Designing a minibinder against a TfoX domain protein

The target was a TfoX N-terminal domain-containing protein from Magnetospirillum.

Target sequence: MSRKPKGPSSEDQAAAGLAHELFSDLGPIRMRRMFGGAGLYCGELFFAIILDGVLYLKGDGDSADDYRAAGSEAFTWHNPKTGKDVTMNFFTLPEDAVDDADRALDWGRVALAAAMRAGMRNGGR

Starting binder sequence: MTKAEKERLKNEIENATSPAEVRRILEEAEKDPEFAERFRDYAEARMDLLFAERAARERGNRLLYANKKERYQVAKFLMKRVLAALPD

The two are predicted to dock like this:
């Protein structure tokens, strides 16, 4: 039996729709399929991902405490082969943003600032 | 394709130094079409990073490089997750 490529789940589609609704006022939003999820861009800035039906926003050392204070958690995967956790600097959408469009845009701007800081550090003179 | 062979191809992508090398690795992955489809997104992210590395070296714009590097790290992580889920 041939197996179709895994397409987006209904949860992935819902998260993509939510991200588009919440963040389109930041500027043009592009989604780019990443197997097992999606990456989100505003212009050239990679600022968010969708994994396993969950929307995560980019963070960094400057923003991580703000995300955590808002109840967000960094993406973590427990590797069953090594027994160790693998963590990325992407944080769940803060719950106060789910029903508050202005709060959601504020968090989107935090994510964009983190993406811009990464570019400035790599391009600094 | 065995799990060990798939893990080897992932490592070869990580260590690849040119888009042509990445394409050859993809051709080998096509022996297993279901795996190749998952593997293509990872390999594509690696190719984009290789192009962005050259552009950063030659033209100095580091923002593209930083964003392609982070996309590649996410793609590499997703590939690691896929491989960890395979039976031994």
């Amino acid at each position: 039996m041939s197996r179709k490529p895994k397409g987006p789940s209904s949860e992935d589609q819902a998260a993509a729709g939510l991200a588009h609704e919440l963040f389109s006022d930041l500027g043009p939003i592009r989604m780019r399929r990443m197997f097992g999820g999606a990456g989100l861009y505003c212009g050239e800035l990679f600022f968010a991902i969708i994994l396993d039906g969950v929307l995560y926003l980019k963070g960094d050392g400057d923003s991580a405490d703000d995300y955590r204070a808002a109840g967000s958690e960094a993406f973590t995967w427990h590797n069953p082969k090594t027994g160790k956790d693998v963590t990325m600097n992407f944080f769940t959408l803060p719950e106060d943003a789910v029903d508050d469009a202005d709060r959601a845009l504020d968090w989107g701007r935090v994510a964009l600032a983190a993406a811009m800081r990464a570019g400035m550090r790599n391009g600094g003179r | 394709m065995t799990k060990a062979e798939k893990e080897r191809l992932k490592n070869e992508i990580e260590n690849a130094t040119s888009p042509a090398e990445v394409r050859r690795i993809l051709e080998e992955a096509e022996k297993d079409p279901e795996f190749a489809e998952r593997f293509r997104d990872y390999a594509e992210a690696r190719m984009d990073l290789l192009f962005a590395e050259r552009a950063a070296r030659e033209r100095g714009n580091r923002l593209l490089y930083a964003n392609k590097k982070e996309r590649y790290q996410v793609a590499k992580f997703l590939m690691k997750r896929v491989l960890a889920a395979l039976p031994d």

All structures and binding changes described here were computed predictions, not laboratory observations.

Trial 1 gave the binder aspartate in place of Glu70 and proline in place of Ala75. These swaps were predicted to be highly unfavorable, and no reliable complex emerged. Glu70 had formed a salt bridge with target Lys58 and lain against target Phe46 and Phe90. Aspartate may have been too short, or proline may have disrupted the helix. The starting design remained the parent sequence, the best so far, which only an improved variant could replace.

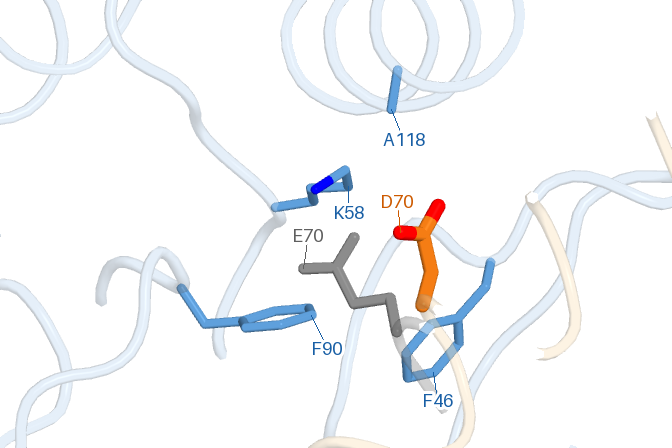
Aspartate (orange) in place of Glu70 (gray), overlaid on the parent pose near target Phe46, Lys58 and Phe90 (blue). Only one of the repeated predictions is pictured each time, with dashes for its possible hydrogen bonds; the text follows the consensus of the predictions, so the two can differ.

Trial 2 used phenylalanine in place of Tyr42 and aspartate in place of Ala84. The variant was predicted to bind more strongly and became the parent sequence. Position 42 made no lasting contact either way. Ala84 had rested on target Trp77, whereas aspartate hydrogen-bonded to target Asn79 and touched Lys81. That polar contact may have helped, although the swaps were not tested separately.

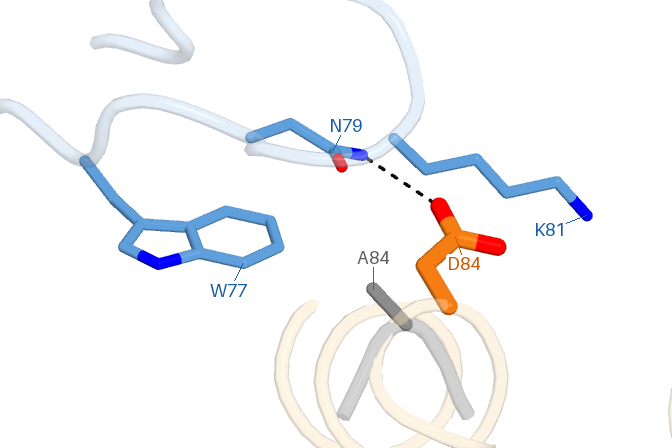
Aspartate in place of Ala84, with target Trp77, Asn79 and Lys81.

In trial 3, serine in place of Asp48 and arginine in place of Glu70 brought a large loss in predicted affinity. No convincing pose was found. The original acids had paired with target Arg32 and Lys58, respectively. Neither replacement could form those salt bridges, and arginine probably repelled the lysine.

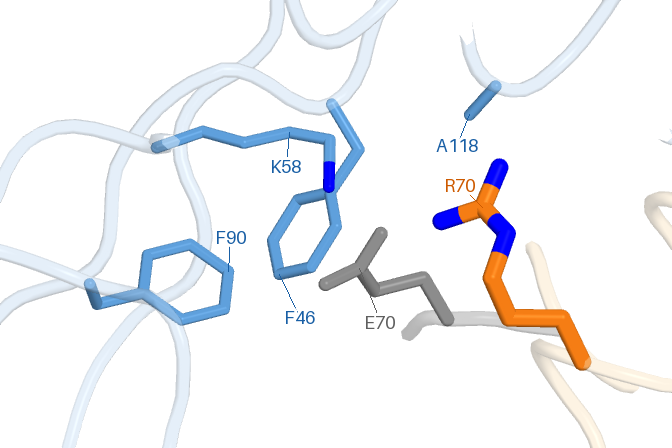
Arginine in place of Glu70, overlaid on the parent pose near target Lys58.

Trial 4 assessed glutamine in place of both Glu7 and Glu70, valine in place of Asn67 and tryptophan in place of Arg71. The modelled binder fell far short of the parent sequence, and its placement was uncertain. The glutamines gave up salt bridges to target Lys81 and Lys58, and valine lacked the amide with which Asn67 bonded to the backbone of target Phe46. These losses could have masked any effect of tryptophan.

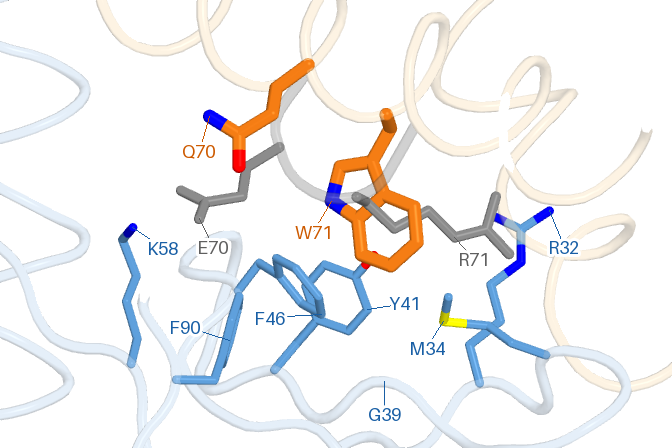
Glutamine in place of Glu70 and tryptophan in place of Arg71, overlaid on the parent pose near target Arg32, Phe46 and Lys58.

Trial 5 introduced tryptophan in place of Phe77 and methionine in place of Arg81, a pair predicted to be unfavorable. The larger ring still met target Phe75, Val86 and Met88 but no longer touched target Trp77. Methionine lay against the target's aromatic rings but surrendered the salt bridge to target Asp52. Binder Leu63 and Asn67 also lost packing, which new contacts elsewhere apparently did not offset.

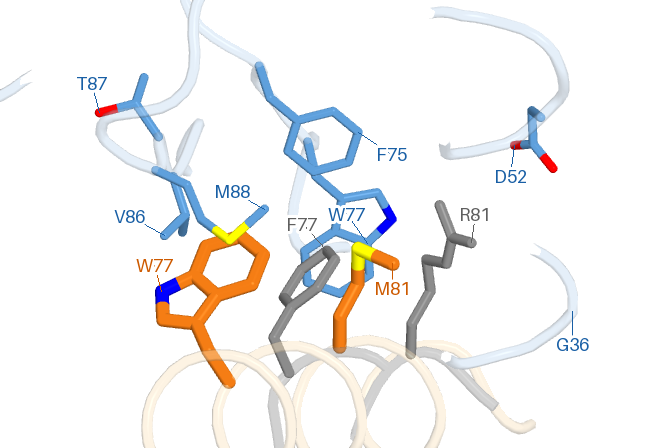
Tryptophan in place of Phe77 and methionine in place of Arg81, with target Asp52, Phe75 and Trp77.

Trial 6, with valine in place of Glu37 and methionine in place of Ala75, was predicted to bind far less strongly and gave no dependable pose. Neither original residue had held a lasting contact in the parent sequence, so the contacts offered no explanation.

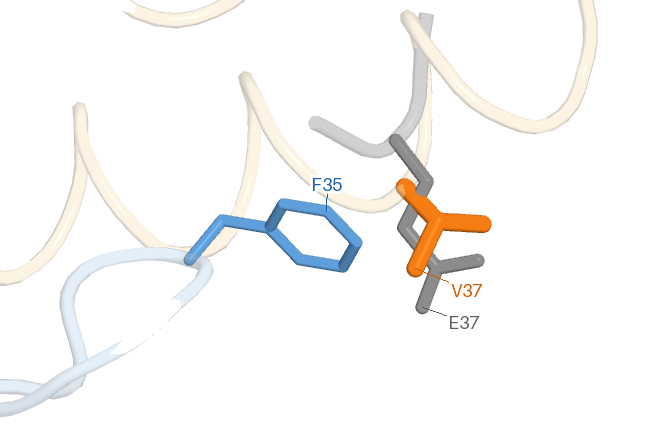
Valine in place of Glu37, overlaid on the parent pose with target Phe35.

Trial 7 combined aspartate in place of Leu63, glutamate in place of Arg71, isoleucine in place of Leu78 and phenylalanine in place of Arg81. Predicted affinity dropped steeply, and the pose was unresolved. Glutamate might have suited target Arg32, but aspartate brought charge to a nonpolar site at target Leu45 and Met116. Isoleucine reshaped a side chain that had fitted target Met34 and Leu51, and phenylalanine could not pair with target Asp52.

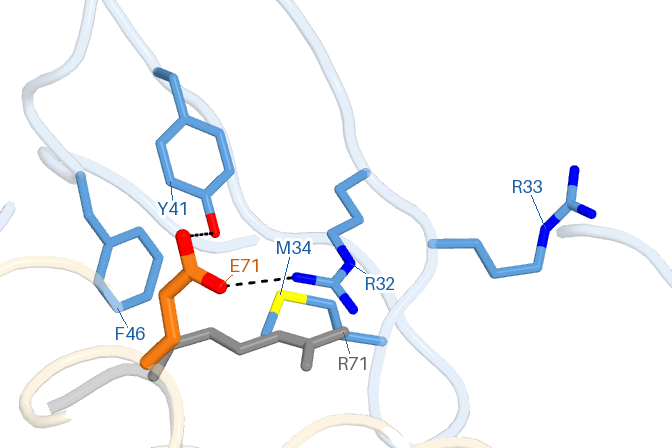
Glutamate in place of Arg71, with target Arg32 and Phe46.

Trial 8 assessed glutamate in place of Asp48, valine in place of Tyr65, tryptophan in place of Asn67 and glycine in place of Arg71. The binder greatly underperformed the parent sequence in the prediction, with no credible complex. Tryptophan probably crowded the site where Asn67 met target Leu45 and Phe46, while glycine removed packing against target Arg32 and Phe46 and may have loosened the helix.

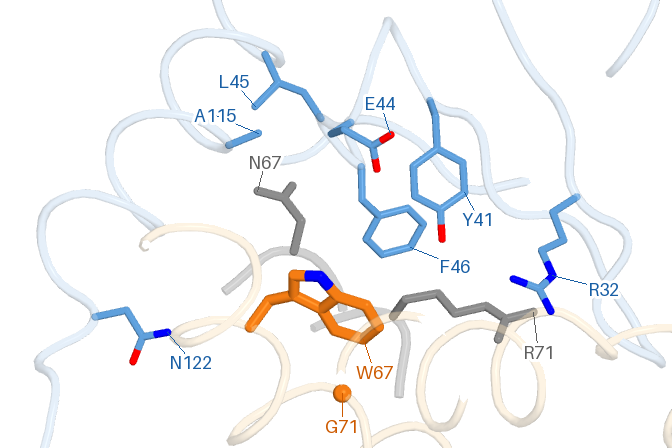
Tryptophan in place of Asn67 and glycine in place of Arg71, overlaid on the parent pose near target Leu45 and Phe46.

In trial 9, tryptophan in place of Asp48 and asparagine in place of Ala66 were predicted to be strongly unfavorable. The binder could not be placed reliably. Tryptophan removed the acid that had paired with target Arg32, and asparagine added bulk where alanine had sat against target Asn122. Either could have been responsible.

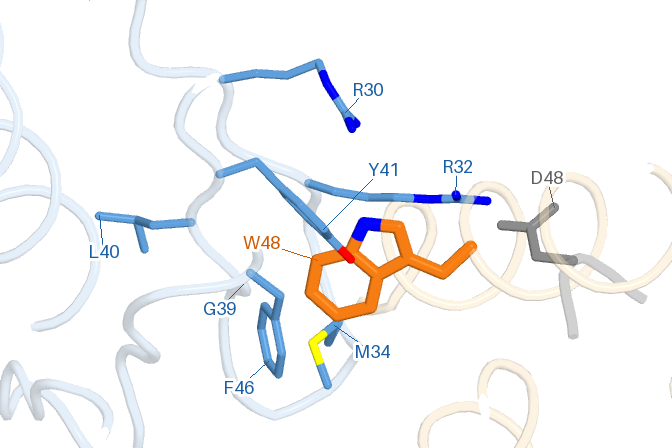
Tryptophan in place of Asp48, overlaid on the parent pose near target Arg32.

Trial 10 used tyrosine in place of Leu63 and phenylalanine in place of Arg71. This variant was predicted to bind more strongly and became the parent sequence. Arg71 had held its positive charge close to target Arg32. Phenylalanine kept the packing against Arg32 and Phe46 without that repulsion, and also reached target Met34, Gly39 and Tyr41, a largely nonpolar surface suited to a ring. Tyrosine traded target Leu45 and Met116 for Gly119 and Met120, and binder Arg62 gained a hydrogen bond to the backbone of target Asn122. Either swap could have contributed.

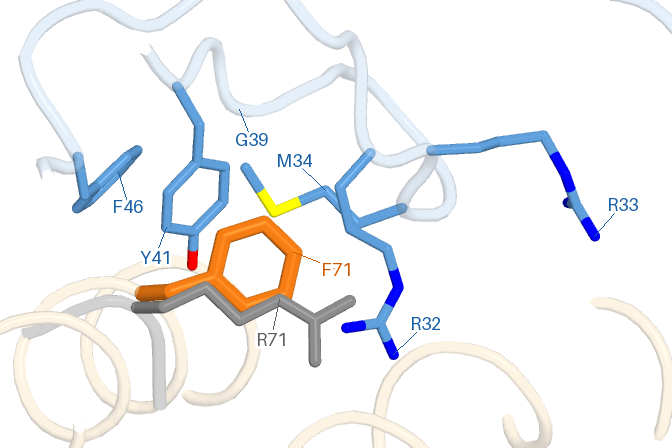
Phenylalanine in place of Arg71, with target Arg32, Met34, Tyr41 and Phe46.

In trial 11, glutamate in place of Asp41, aspartate in place of Glu44, isoleucine in place of Val82 and phenylalanine in place of Asp84 caused a large predicted affinity loss. No trustworthy pose remained. Asp41 had paired with target Arg33 and bonded to the backbone of target Phe35, an arrangement a longer acid might have spoiled. Isoleucine also added bulk beside Phe35, and phenylalanine forfeited the bond to target Asn79.

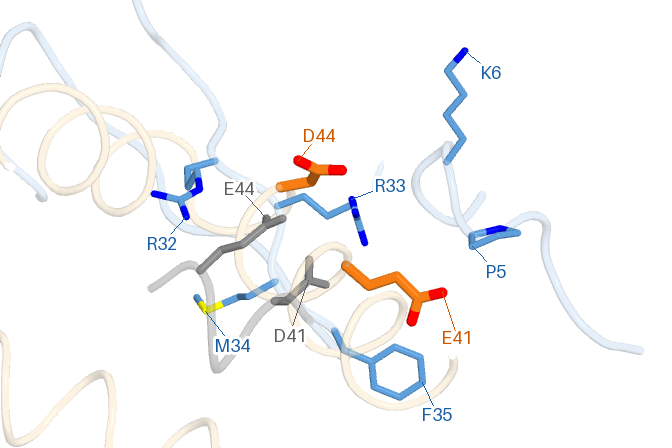
Glutamate in place of Asp41 and aspartate in place of Glu44, overlaid on the parent pose near target Arg33 and Phe35.

Trial 12 assessed glutamate in place of Arg57, leucine in place of Tyr63, valine in place of Phe77 and alanine in place of Asp84. The modelled binder outperformed the parent sequence and replaced it. Leucine returned to target Leu45 and Met116, and alanine lay on target Trp77 and Pro80. Valine touched target Val86 and Met88 but left the aromatic rings, while position 57 remained out of contact. Binder Leu78 gained packing against target Phe35. Smaller side chains may have let the helix settle better, and the reversions showed that Tyr63 and Asp84 were dispensable here.

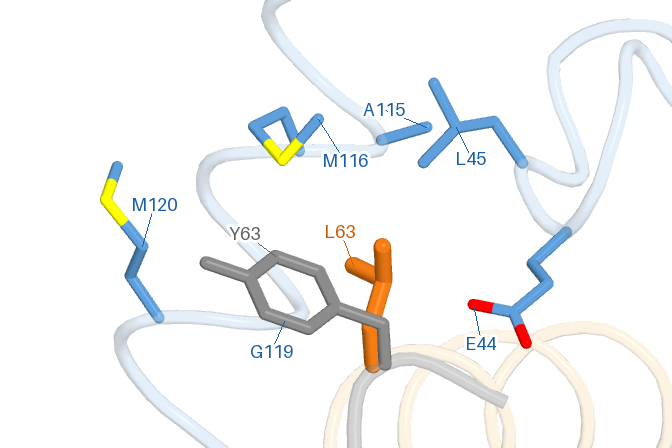
Leucine in place of Tyr63, with target Leu45 and Met116.

Trial 13 introduced methionine in place of Asp41, lysine in place of Leu64, leucine in place of Asn67 and tryptophan in place of Leu78. The set was predicted to be very unfavorable and yielded no clear pose. Methionine and leucine could not reproduce the hydrogen bonds to the target backbone at Phe35 and Phe46. Tryptophan may also have overfilled the space among target Met34, Phe35 and Leu51.

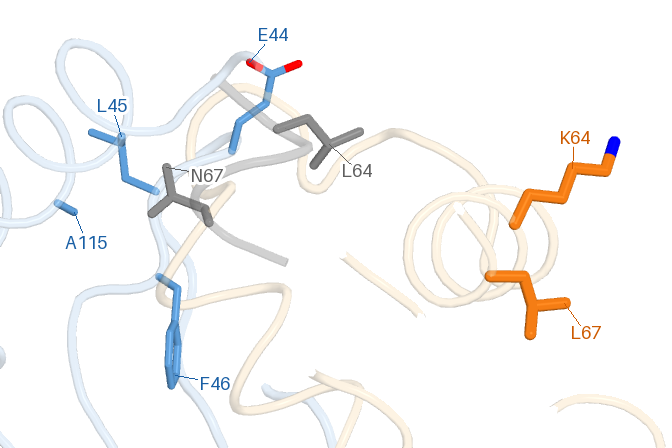
Leucine in place of Asn67 and lysine in place of Leu64, overlaid on the parent pose near target Glu44 and Phe46.

Trial 14, with leucine in place of Arg38 and glutamine in place of Leu63, was predicted to bind about as strongly as the parent sequence, which was retained. Leucine lay against target Phe35 as arginine had, suggesting that the charge mattered little. Glutamine kept target Leu45 but lost Met116, while binder Asn67 gained a bond to the backbone of target Ala115.

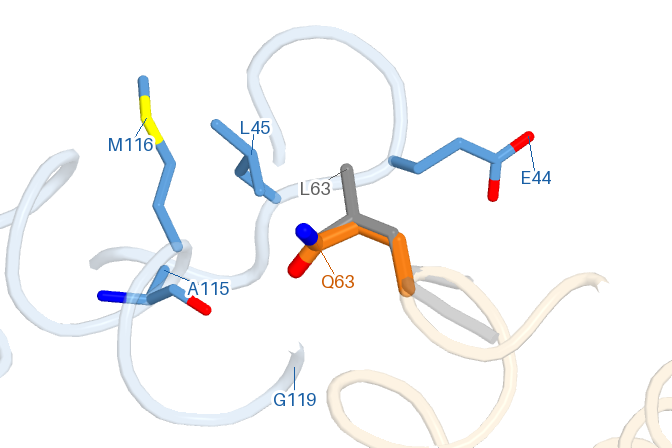
Glutamine in place of Leu63, with target Leu45 and Met116.

In trial 15, tyrosine in place of Glu37 and methionine in place of Arg38 left predicted affinity about level and were not kept. Methionine preserved the contact with target Phe35. Tyrosine reached target Pro5 and Lys6 and bonded to the latter's backbone, but this terminal segment was perhaps too flexible to reward the added contact.

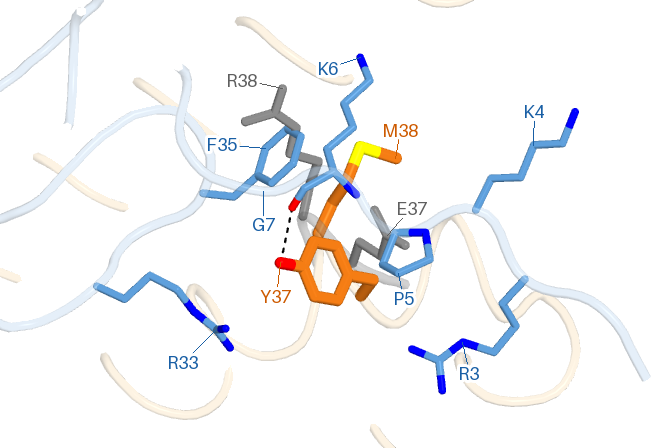
Tyrosine in place of Glu37 and methionine in place of Arg38, with target Pro5, Lys6 and Phe35.

Trial 16 assessed glutamine in place of Met79 and phenylalanine in place of Arg81. The modelled binder performed far below the parent sequence. The new residues still touched target Phe35 and Trp77, respectively, but the salt bridge to target Asp52 vanished and binder Lys80 lost contact with that tryptophan. Every variant lacking Arg81 had fared worse, suggesting that packing could not replace its charge.

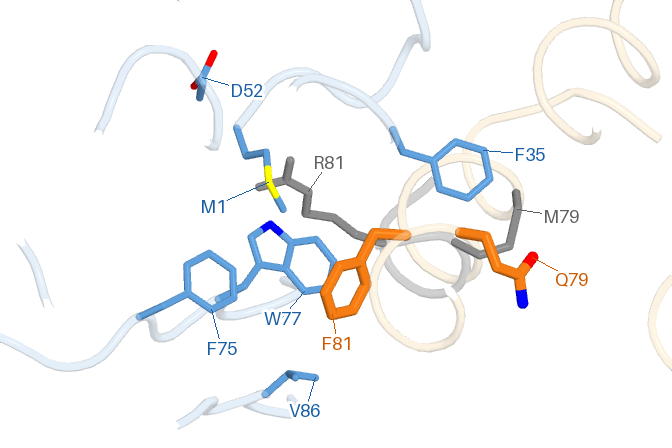
Phenylalanine in place of Arg81 and glutamine in place of Met79, with target Phe35, Asp52 and Trp77.

In trial 17, glutamate in place of Ala45 and valine in place of Arg62 were predicted to be highly unfavorable, leaving the pose in doubt. Ala45 had only grazed target Arg32, and Arg62 had rested on target Gly123. Glutamate may have lacked room, but these sparse contacts did not establish a cause.

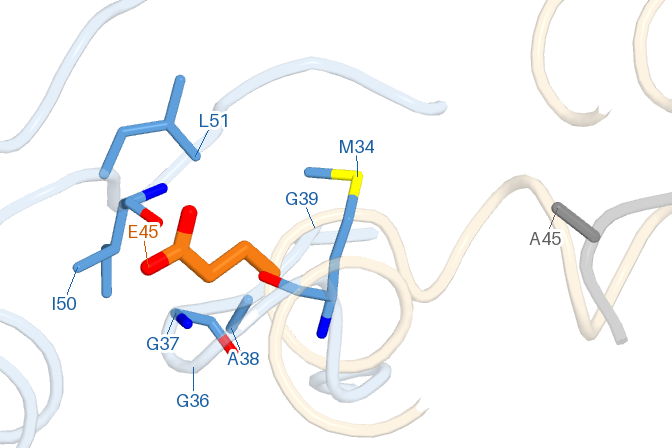
Glutamate in place of Ala45, overlaid on the parent pose near target Met34 and Gly39.

Trial 18 combined histidine in place of Lys3, aspartate in place of Asn67, glutamate in place of Lys80 and isoleucine in place of Leu86. The variant was predicted to bind less strongly. Histidine eased a charge conflict with target Lys81, the isoleucine backbone bonded to that lysine, and glutamate still touched target Trp77. Aspartate, however, lost the bond to the backbone of target Phe46 and most of its packing. It lacked asparagine's hydrogen-bond donor and may have been repelled by target Glu44.

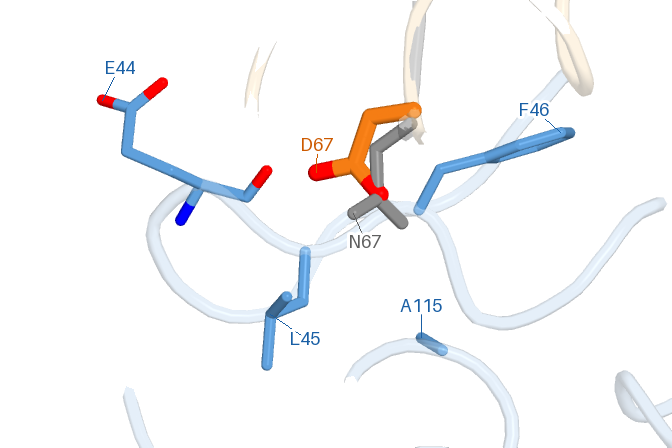
Aspartate in place of Asn67, with target Glu44, Leu45 and Phe46.

In trial 19, serine in place of Tyr65 and glutamate in place of Lys68 produced a large loss in predicted affinity. Position 65 had no lasting contact either way. Lys68 had lain on target Tyr41, near the like charges of Arg30 and Arg32, and glutamate formed a salt bridge with Arg32. Yet the binder shifted, and its Asp41 lost hold of target Phe35. The local gain apparently did not compensate for the disturbed fit.

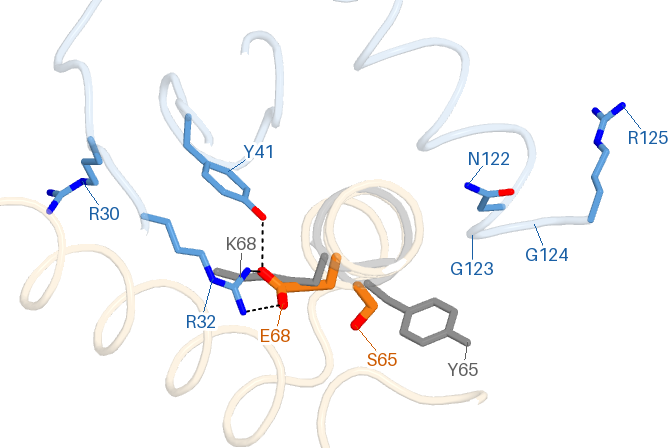
Glutamate in place of Lys68 and serine in place of Tyr65, with target Arg30, Arg32 and Tyr41.

The best design came from trial 12. It differed from the start by Phe42, Glu57, Phe71 and Val77, and was predicted to bind far better, with a confidently modelled interface.

Final binder sequence: MTKAEKERLKNEIENATSPAEVRRILEEAEKDPEFAERFRDFAEARMDLLFAERAAEERGNRLLYANKKEFYQVAKVLMKRVLAALPD

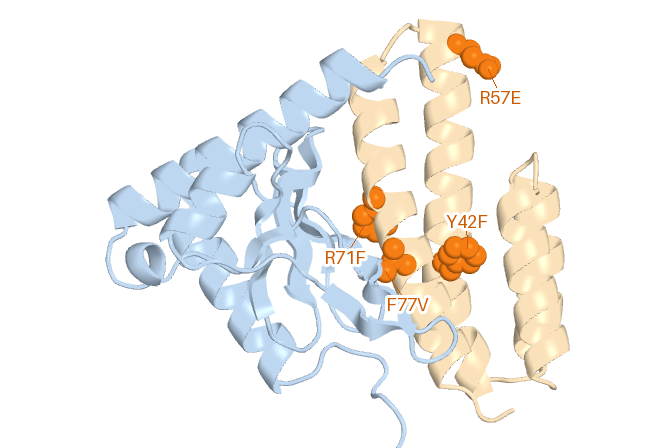
The final complex, with the target pale blue, the binder pale orange and the changed side chains as orange spheres.

The predictions favored a binder whose fourth helix laid nonpolar side chains along the target: phenylalanine at 71 against target Met34, Tyr41 and Phe46, with Val74, a compact Val77 and Leu78 continuing the strip. They also favored keeping the binder's polar anchors. Asp41 and Asn67 bonded to the target backbone, while Asp48, Glu70 and Arg81 paired with target Arg32, Lys58 and Asp52. Every variant that altered an anchor lost ground, even with a similar side chain, although other swaps always accompanied the change. Binder positions 38, 63 and 84 accepted more variety. The predictions argued against trading anchors for hydrophobic bulk, enlarging Ala45 or Ala75, or assuming that an extra contact would improve the fit of the whole binder.